A leucine on a helix of the target, an HPr family phosphocarrier protein from Butyricicoccus, lay at the meeting point of the two chains of an antibody Fv. Nothing here was measured at the bench: the structures and the changes in binding all came from computational prediction.

Target sequence: KKEVPIQMITIEHTVSESVFVHAQVAAELTQKIKPLSSTVRLVKDNASVDANSILSIIGMSIKGGDHISFILSGDSEKQDAKTLSAYLSEKL

Starting antibody: VH: EVQLVESGGGLVQPGRSLRLSCTTSGFTFSDYLMSWFRQAPGKGLEWVGFIVSTEEIVTAEYAAFVKGRFTISRDDSRSIAYLQMTSLKPEDTAVYYCSRLEFGENGDYYWGQGTLVTVSS VL: DILMTQTPLSLSVTPGQPASISCKSSQSLLASKTITFLYWYLQKPGQSPQLLIYEASKRYSGVPERFSGSGSGTDFTLKIRRVEAEDVGVYYCMQIAGNSYTFGQGTKVEIK

Folding the sequences together gives this model.
């Protein structure tokens, strides 16, 4: 029998030019992600980190104009993706 | 010039409390995550915890050994970070450092000079 | 918990000779081929730690070229090509891959 791969949702986002992601922004982002039941990874270029890790997000050196993506997987991934997309559009 | 100066260390009996301060200058304190580390005499470096402010809340994370005994706080209006230590044990004897560590390509790595805490009966 | 193990714990080196320090992590520290959350610090006697190498292999500003870092995943090495008297102290590897900092035990480097 062939098993279907685990479903995942990818959100693509271009960071607003006025944003520099450092400790404050990284902490806000983790606060939005922590209540989600999905596993969330943050990707920039070829780097992938746990989106709940404030230190790893800071280490990614994300700045205005950067293209980033979030990979969500879990039973609630569709709803969690909507929640995260709304935050990204408003704040990041 | 960025400056971090720890204070408040000293000799204290087991079971007592002590509050350390990290007085900072030369940068916009509220923008940065602040960390506490410690180093027992003749031993290696050990992370204690970090604290970061957002517009809405203040979040702190701690090393497992803390087990609720220490609390990190900050006063962004005065640019001071604090480490409140309670239920002190002899194994908490160490030089305590505060740090501003911003990782990444353009990161900066600042450490204070440390303040000694000695827990002894 | 990511465990960081350094070897050796102590090293005596003749001036001008090379030194090599190993650091192993219990989990991969790779974020990508270009970003590894592994850092090397030197703590000279009586001083606060100072950063030597960031992201496993990149020299921090002002660090002499005789220092180099290498490795990937879980196995990392700091090399000093020609040890000088000013290089004495304790060397630490450190990781930030989790939401925590973890240091290795330290390697004391002395001149003999």
């Amino acid at each position: 029998k062939k098993e279907v791969p685990i479903q995942m949702i990818t959100i693509e986002h271009t960071v607003s030019e006025s944003v520099f992601v450092h400790a404050q922004v990284a902490a806000e982002l983790t606060q939005k992600i922590k209540p989600l039941s999905s596993t969330v990874r943050l990707v920039k270029d070829n780097a992938s980190v746990d989106a709940n890790s404030i230190l790893s997000i800071i280490g990614m050196s994300i700045k205005g104009g950067d293209h980033i993506s979030f990979i969500l997987s879990g039973d609630s991934e569709k709803q969690d993706a909507k929640t995260l997309s709304a935050y990204l559009s408003e704040k990041l | 010039e960025v400056q971090l100066v720890e204070s408040g260390g000293g000799l204290v009996q087991p079971g007592r409390s002590l509050r350390l301060s990290c007085t900072t200058s030369g940068f916009t304190f509220s923008d940065y995550l602040m960390s506490w580390f410690r180093q027992a005499p003749g031993k290696g470096l050990e992370w204690v915890g970090f604290i970061v402010s957002t517009e809405e809340i203040v979040t702190a994370e701690y090393a497992a050994f803390v087990k609720g005994r220490f609390t990190i706080s900050r006063d962004d209006s005065r640019s001071i970070a604090y480490l409140q230590m309670t239920s002190l044990k002899p194994e908490d004897t160490a030089v305590y450092y505060c740090s501003r560590l911003e990782f990444g390509e353009n990161g900066d790595y600042y450490w204070g000079q440390g303040t000694l805490v000695t827990v002894s009966s | 918990d990511i465990l960081m193990t350094q070897t050796p714990l102590s090293l005596s080196v003749t001036p001008g000779q090379p030194a090599s320090i190993s650091c192993k992590s219990s989990q991969s520290l790779l974020a990508s081929k270009t970003i590894t959350f592994l850092y090397w610090y030197l703590q000279k006697p009586g001083q606060s730690p100072q950063l030597l190498i960031y992201e496993a292999s990149k020299r921090y500003s002002g660090v002499p070229e005789r220092f180099s870092g290498s490795g990937s995943g879980t196995d990392f090495t700091l090399k000093i090509r020609r040890v000088e008297a000013e290089d004495v102290g304790v060397y630490y590897c450190m990781q930030i891959a989790g939401n925590s900092y973890t240091f290795g035990q330290g390697t004391k480097v002395e001149i003999k």

Binder residues are marked HC (heavy chain) or LC (light chain) and numbered sequentially along each chain, rather than by an antibody scheme. Unmarked residues belong to the target.

That leucine, L55, initially rested against HC F50, LC I96 and LC Y101. Nearby, LC F37 covered V49, S56 and G59, while LC N99 met S53 and the backbone of I54. The heavy chain's first two CDR loops ran from H22 along the helix carrying A23, Q24, A27, E28 and Q31. Each trial mutated the working design, meaning the best one up to that point.

Evaluating HC Y32M, LC G98R and LC Y101V in the first trial suggested unchanged binding. The methionine only grazed A23, as the tyrosine had, and the arginine brushed S53 and S56. The small valine lost most of the ring's contact with L55, though new packing of HC F103 on I58 and LC I35 on M60 may have compensated. None of the mutations was kept.

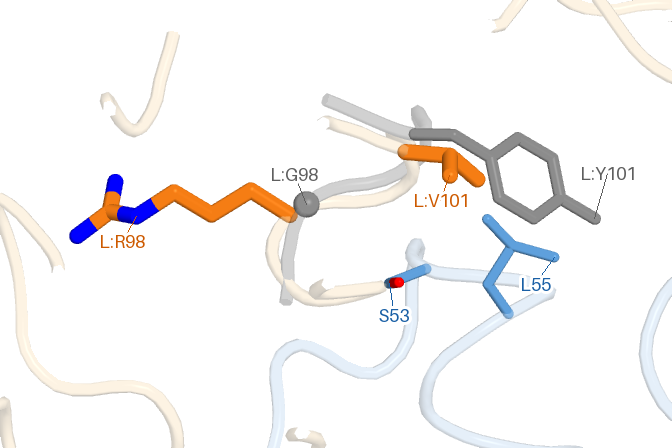
LC G98R and LC Y101V near target S53 and L55, with old side chains gray, new ones orange and target residues blue. The close-ups each come from a single predicted structure, whose polar contacts are dashed; a bond that most other predictions lack is treated as absent in the text.

Checked in silico, HC G104S with LC G98Y looked like a wash. The serine in CDR-H3 stayed at the fringe near S61, and the tyrosine in CDR-L3 found no lasting partner. HC T59 lost its hydrogen bond to Q31 without evident cost, and the starting design stood.

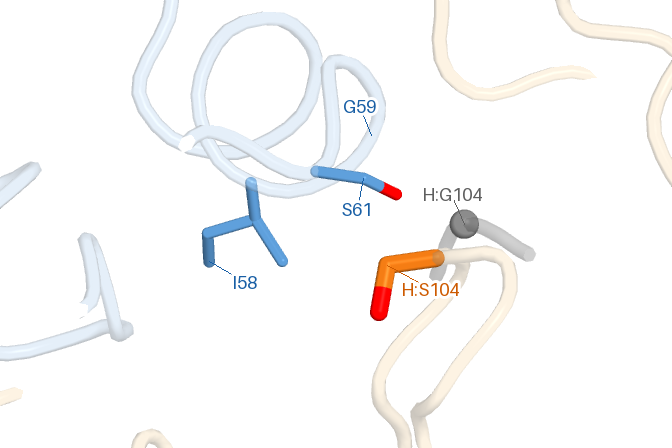
HC G104S with target I58, G59 and S61.

Introduced into the working design, HC L33K, HC F103Y and LC Y101F produced a large predicted loss in binding, leaving no reliable complex to inspect. The original HC L33 in CDR-H1 had lightly touched A23, I54, L55 and I58. A charge among such nonpolar neighbours seemed a likelier culprit than adding or removing a ring hydroxyl, but the three changes could not be separated.

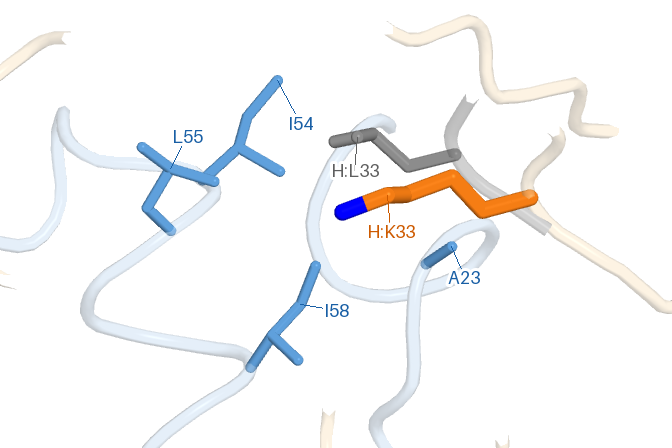
HC L33K with target A23, I54, L55 and I58.

In terms of predicted binding, LC I35R, LC G98Y and LC N99E were a step backward. The arginine gained a hydrogen bond to the G59 backbone, and the tyrosine skimmed the surface. The glutamate still lay against S53 but lost the asparagine's bond to the I54 backbone, perhaps because it was one carbon too long. LC I96 also slipped off L55, and the set was dropped.

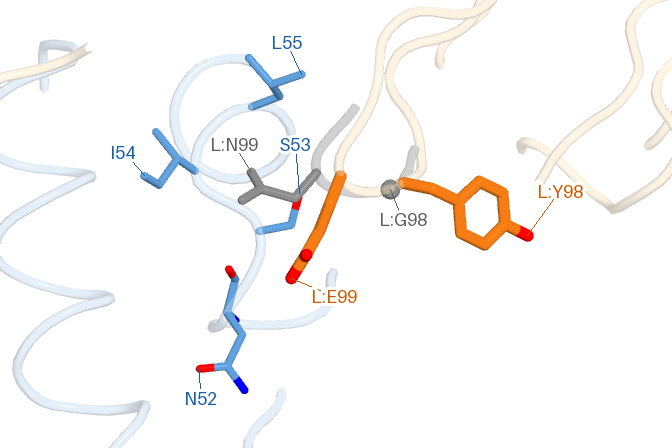
LC N99E and LC G98Y with target N52, S53, I54 and L55.

Following HC S53V, LC A31L and LC G98Y, the antibody was expected to bind less tightly. The valine's backbone gained a hydrogen bond to Q24, while the tyrosine again had no steady partner. In CDR-L1, the leucine traded the alanine's backbone pairing with S48 for packing against V49. These exchanges did not clearly explain the decline, and none was retained.

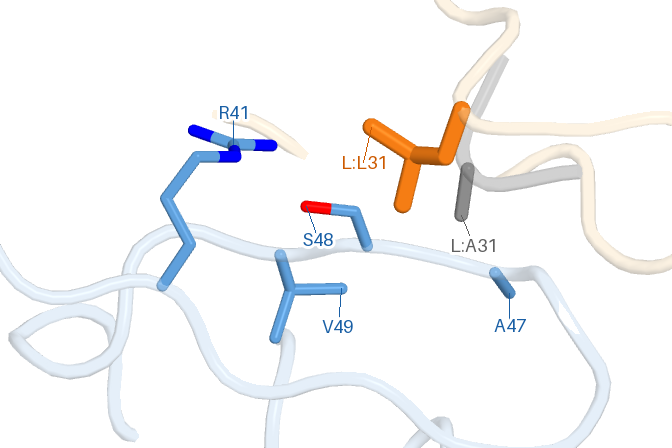
LC A31L with target R41, A47, S48 and V49.

Next came HC T59I with LC I35K, and predicted binding improved. In CDR-H2, the isoleucine replaced a hydrogen bond to Q31 with packing against it. In CDR-L1, where the old isoleucine had hardly reached A47, the lysine lay along M60 and bonded to the G59 backbone. Lysine suits such a spot, offering a greasy stem and a tip that donates hydrogen bonds. Either mutation could have driven the gain, and both entered the working design.

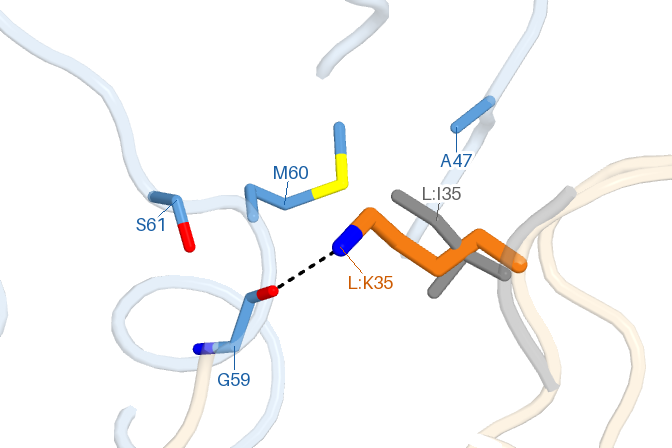
LC I35K with target A47, G59, M60 and S61.

Modelling HC L33W, HC E55T and LC F37Y pointed to far poorer binding, with no trustworthy placement of the antibody. The threonine removed a negative charge near E28, which should have been harmless. However, tryptophan added much bulk beside I54, L55 and I58, and tyrosine added a hydroxyl to the ring covering V49, S56 and G59. Crowding at either spot was plausible, and all three were discarded.

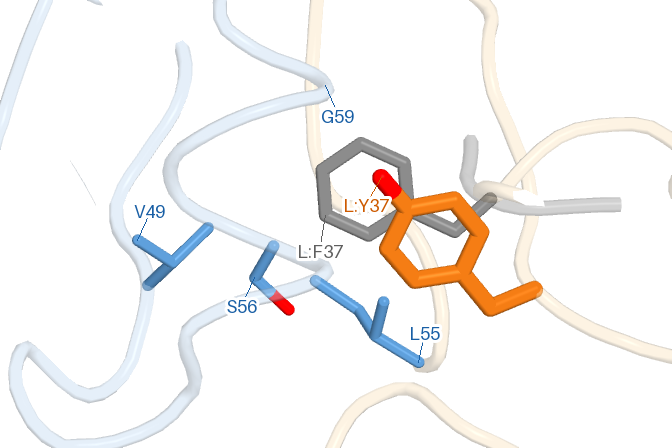
LC F37Y with target V49, L55, S56 and G59.

Checked computationally, HC F50D, LC F37H and LC Y101F looked like a severe downgrade, again without a credible complex. Aspartate put a charge where a ring had packed against I54 and L55, and histidine made the cover over V49 and G59 smaller and more polar. Both probably suited this nonpolar patch poorly, although LC Y101F, beside L55, had now appeared in two collapses and could not be cleared.

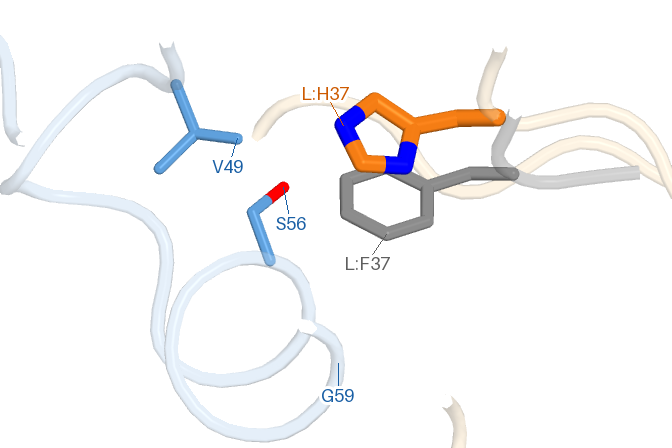
LC F37H with target V49, S56 and G59.

Placed in the working design, LC S32L and LC N99L brought a steep drop in predicted binding. The first leucine widened the serine's contact with A47 to include N46 and S48. The second stayed against S53 but lost the hydrogen bonds to the I54 and L55 backbone. Leucine is about the size of asparagine but has no polar tip, so this rejected pair suggested that shape alone was not enough there.

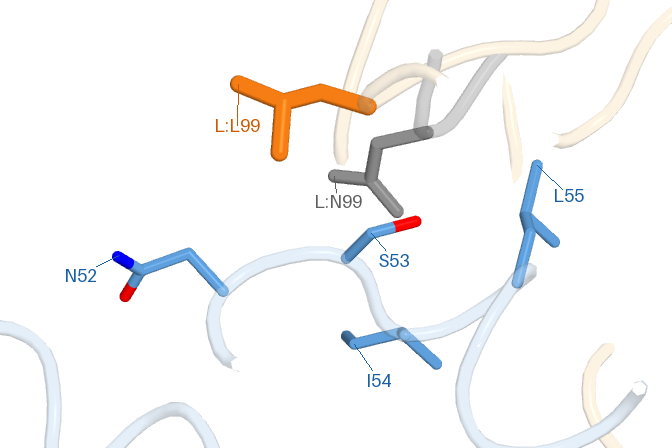
LC N99L with target N52, S53, I54 and L55.

For computed binding, HC F103I, LC I96R and LC N99D were an improvement over the working design. The aspartate kept the bonds to the I54 and L55 backbone and added a side-chain bond to S53. A short carboxylate is well suited to backbone NH groups at the start of a helix, which would fit the poorer results with glutamate and leucine.

The other two mutations made little contact: the isoleucine left the target, and the arginine held L55 more loosely than its predecessor. Meanwhile, HC D31 paired its backbone with A23 and Q24. The aspartate was an attractive but unproven explanation, and all three were carried forward.

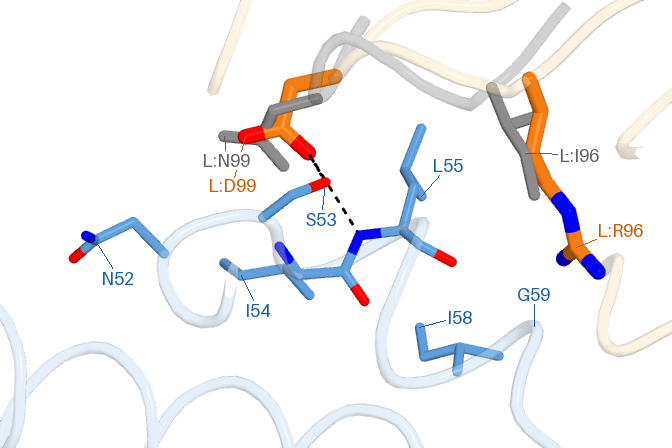
LC N99D and LC I96R with target N52, S53, I54, L55, I58 and G59.

After HC S30N and LC G98R, the antibody was predicted to bind about as tightly as before. The asparagine's backbone bonded to Q24, but hydrogen bonds from HC Y32 to H22 and from HC N106 to S61 disappeared. The arginine merely brushed S53, so its length bought little. The working design stayed as it was.

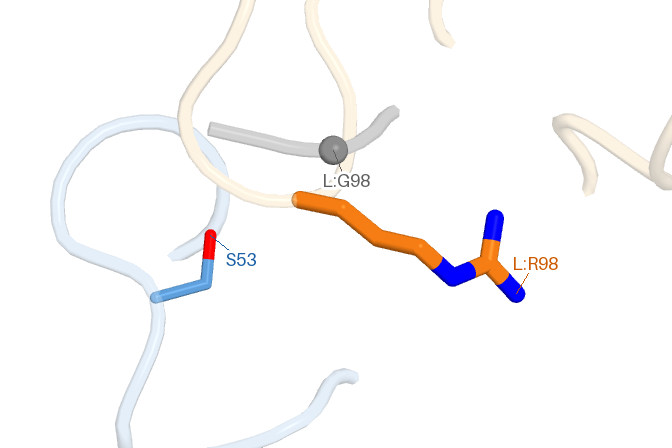
LC G98R with target S53.

The next pair was HC S30G and LC A31G, and predicted binding held. The HC glycine remained at the edge of Q24, while the LC glycine lost the backbone pairing with S48. New hydrogen bonds from LC R96 to S56 and LC G98 to S53 may have offset this. The pairing appeared dispensable, so its loss alone was a weak explanation for the earlier decline with LC A31L. Neither glycine was adopted.

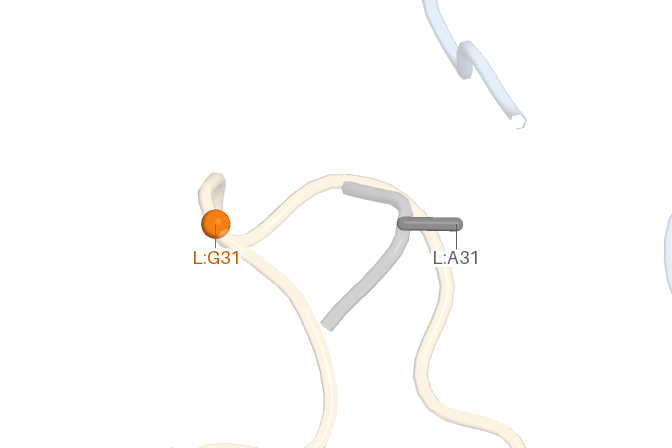
LC A31G, with the old binder laid onto the new pose and no target residue close enough to be drawn.

Assessing HC S53R with LC F37M indicated much weaker binding in the model. The arginine, like the serine, only skimmed Q24 and A27. Methionine kept the contact with G59 but gave up V49 and S56, suggesting that a flexible hydrophobic chain could not replace a broad, flat ring. The arginine may have contributed too, and both were set aside.

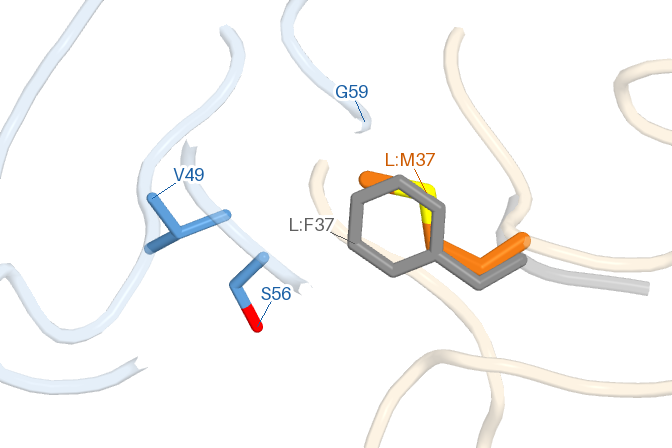
LC F37M with target V49, S56 and G59.

Examined in silico, HC D31W, LC S32H and LC R96I looked like an upgrade. The tryptophan packed against F20 and H22 while preserving the backbone pairing with A23 and Q24, though HC Y32 and HC E102 lost their bonds to H22. Restoring isoleucine recovered the nonpolar contact with L55. The histidine itself scarcely met the target, but its loop made new contacts: LC K33 and LC K35 paired with the S48 backbone, and LC T34 bonded to R41. All three joined the working design.

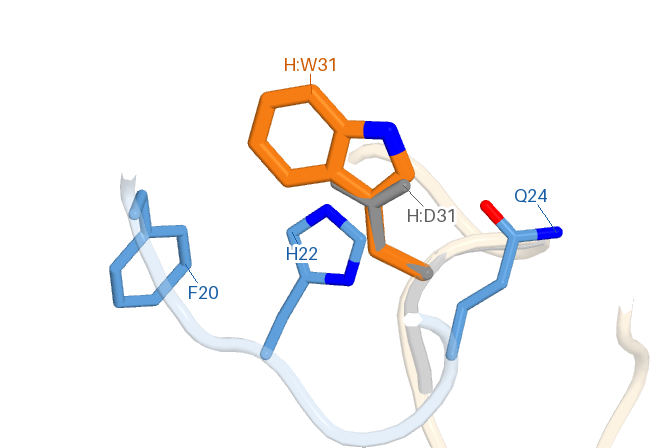
HC D31W with target F20, H22 and Q24.

Built into that design, HC F50I, LC T34Y and LC F37Q caused a large loss in predicted binding. The isoleucine barely reached L55, the tyrosine exchanged the R41 bond for packing on V49, and the glutamine lost all the phenylalanine's contacts. The antibody shifted on the target, and HC W31 lost bonds to H22 and Q24. Removing two central rings probably unseated it, and the set was rejected.

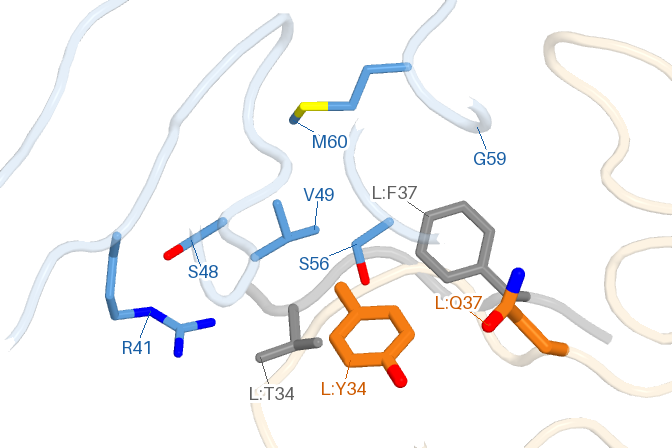
LC T34Y and LC F37Q with target R41, S48, V49, S56, G59 and M60.

In predicted binding, HC S30R with HC W31D was neither a gain nor a loss. The arginine stayed peripheral to Q24. Returning to aspartate removed the packing on F20 and H22, but the backbone pairing survived, and HC Y32 and HC E102 regained their bonds to H22. This suggested that the tryptophan had not been the main source of the preceding gain, although it remained in the working design.

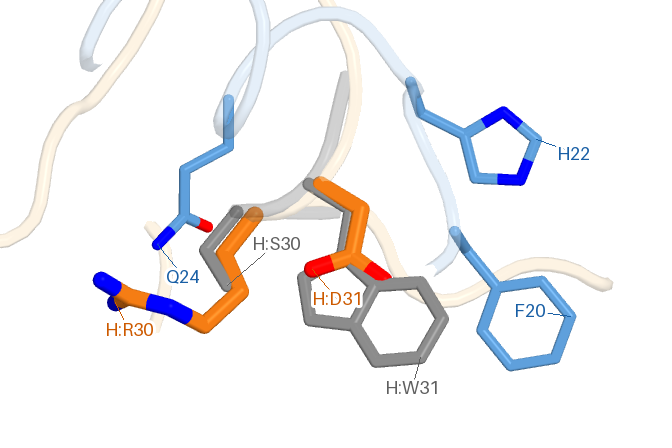
HC W31D and HC S30R with target F20, H22 and Q24.

With HC E55R, LC G98K and LC Y101H, the antibody was expected to bind about as well as the working design. The arginine turned a repulsion with E28 into a salt bridge but came close to the positive K91, so the effects may have cancelled. The lysine lost the glycine's backbone bond to S53, while histidine maintained the packing on L55. None was kept.

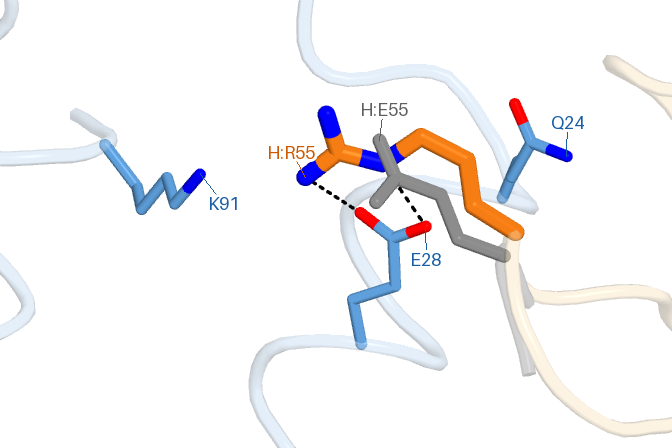
HC E55R with target Q24, E28 and K91.

The best design overall was therefore the one reached in the fourteenth trial, carrying HC D31W, HC T59I, HC F103I, LC S32H, LC I35K and LC N99D. Its interface was modelled with confidence, and its predicted binding was far better than at the start.

Final antibody: VH: EVQLVESGGGLVQPGRSLRLSCTTSGFTFSWYLMSWFRQAPGKGLEWVGFIVSTEEIVIAEYAAFVKGRFTISRDDSRSIAYLQMTSLKPEDTAVYYCSRLEIGENGDYYWGQGTLVTVSS VL: DILMTQTPLSLSVTPGQPASISCKSSQSLLAHKTKTFLYWYLQKPGQSPQLLIYEASKRYSGVPERFSGSGSGTDFTLKIRRVEAEDVGVYYCMQIAGDSYTFGQGTKVEIK

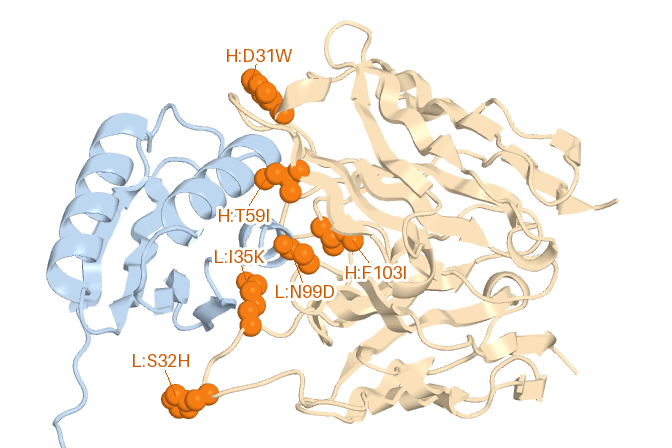
The whole final complex, with the target pale blue, the binder pale orange and side chains that differ from the start as orange spheres.

The predictions favored a nonpolar core over I54, L55, I58 and G59, with phenylalanines at LC 37 and HC 50 and leucine at HC 33. Every trial that replaced one of these fared far worse, though always alongside other mutations. Isoleucine at LC 96 completed the packing on L55, while LC 101 tolerated valine or histidine.

At the edges, the models preferred a short hydrogen-bond acceptor at LC 99, aspartate or asparagine, facing the I54 and L55 backbone. Lysine at LC 35 against M60 and isoleucine at HC 59 against Q31 were favored as a pair. The best design also paired backbone with S48, A23 and Q24, the last two through either tryptophan or aspartate at HC 31. Side chains at HC 30 and LC 98 offered little, as did charge reversal at HC 55. The changes to avoid, on these predictions, were charge or extra bulk in the core, loss of either phenylalanine ring, and a longer or nonpolar residue at LC 99.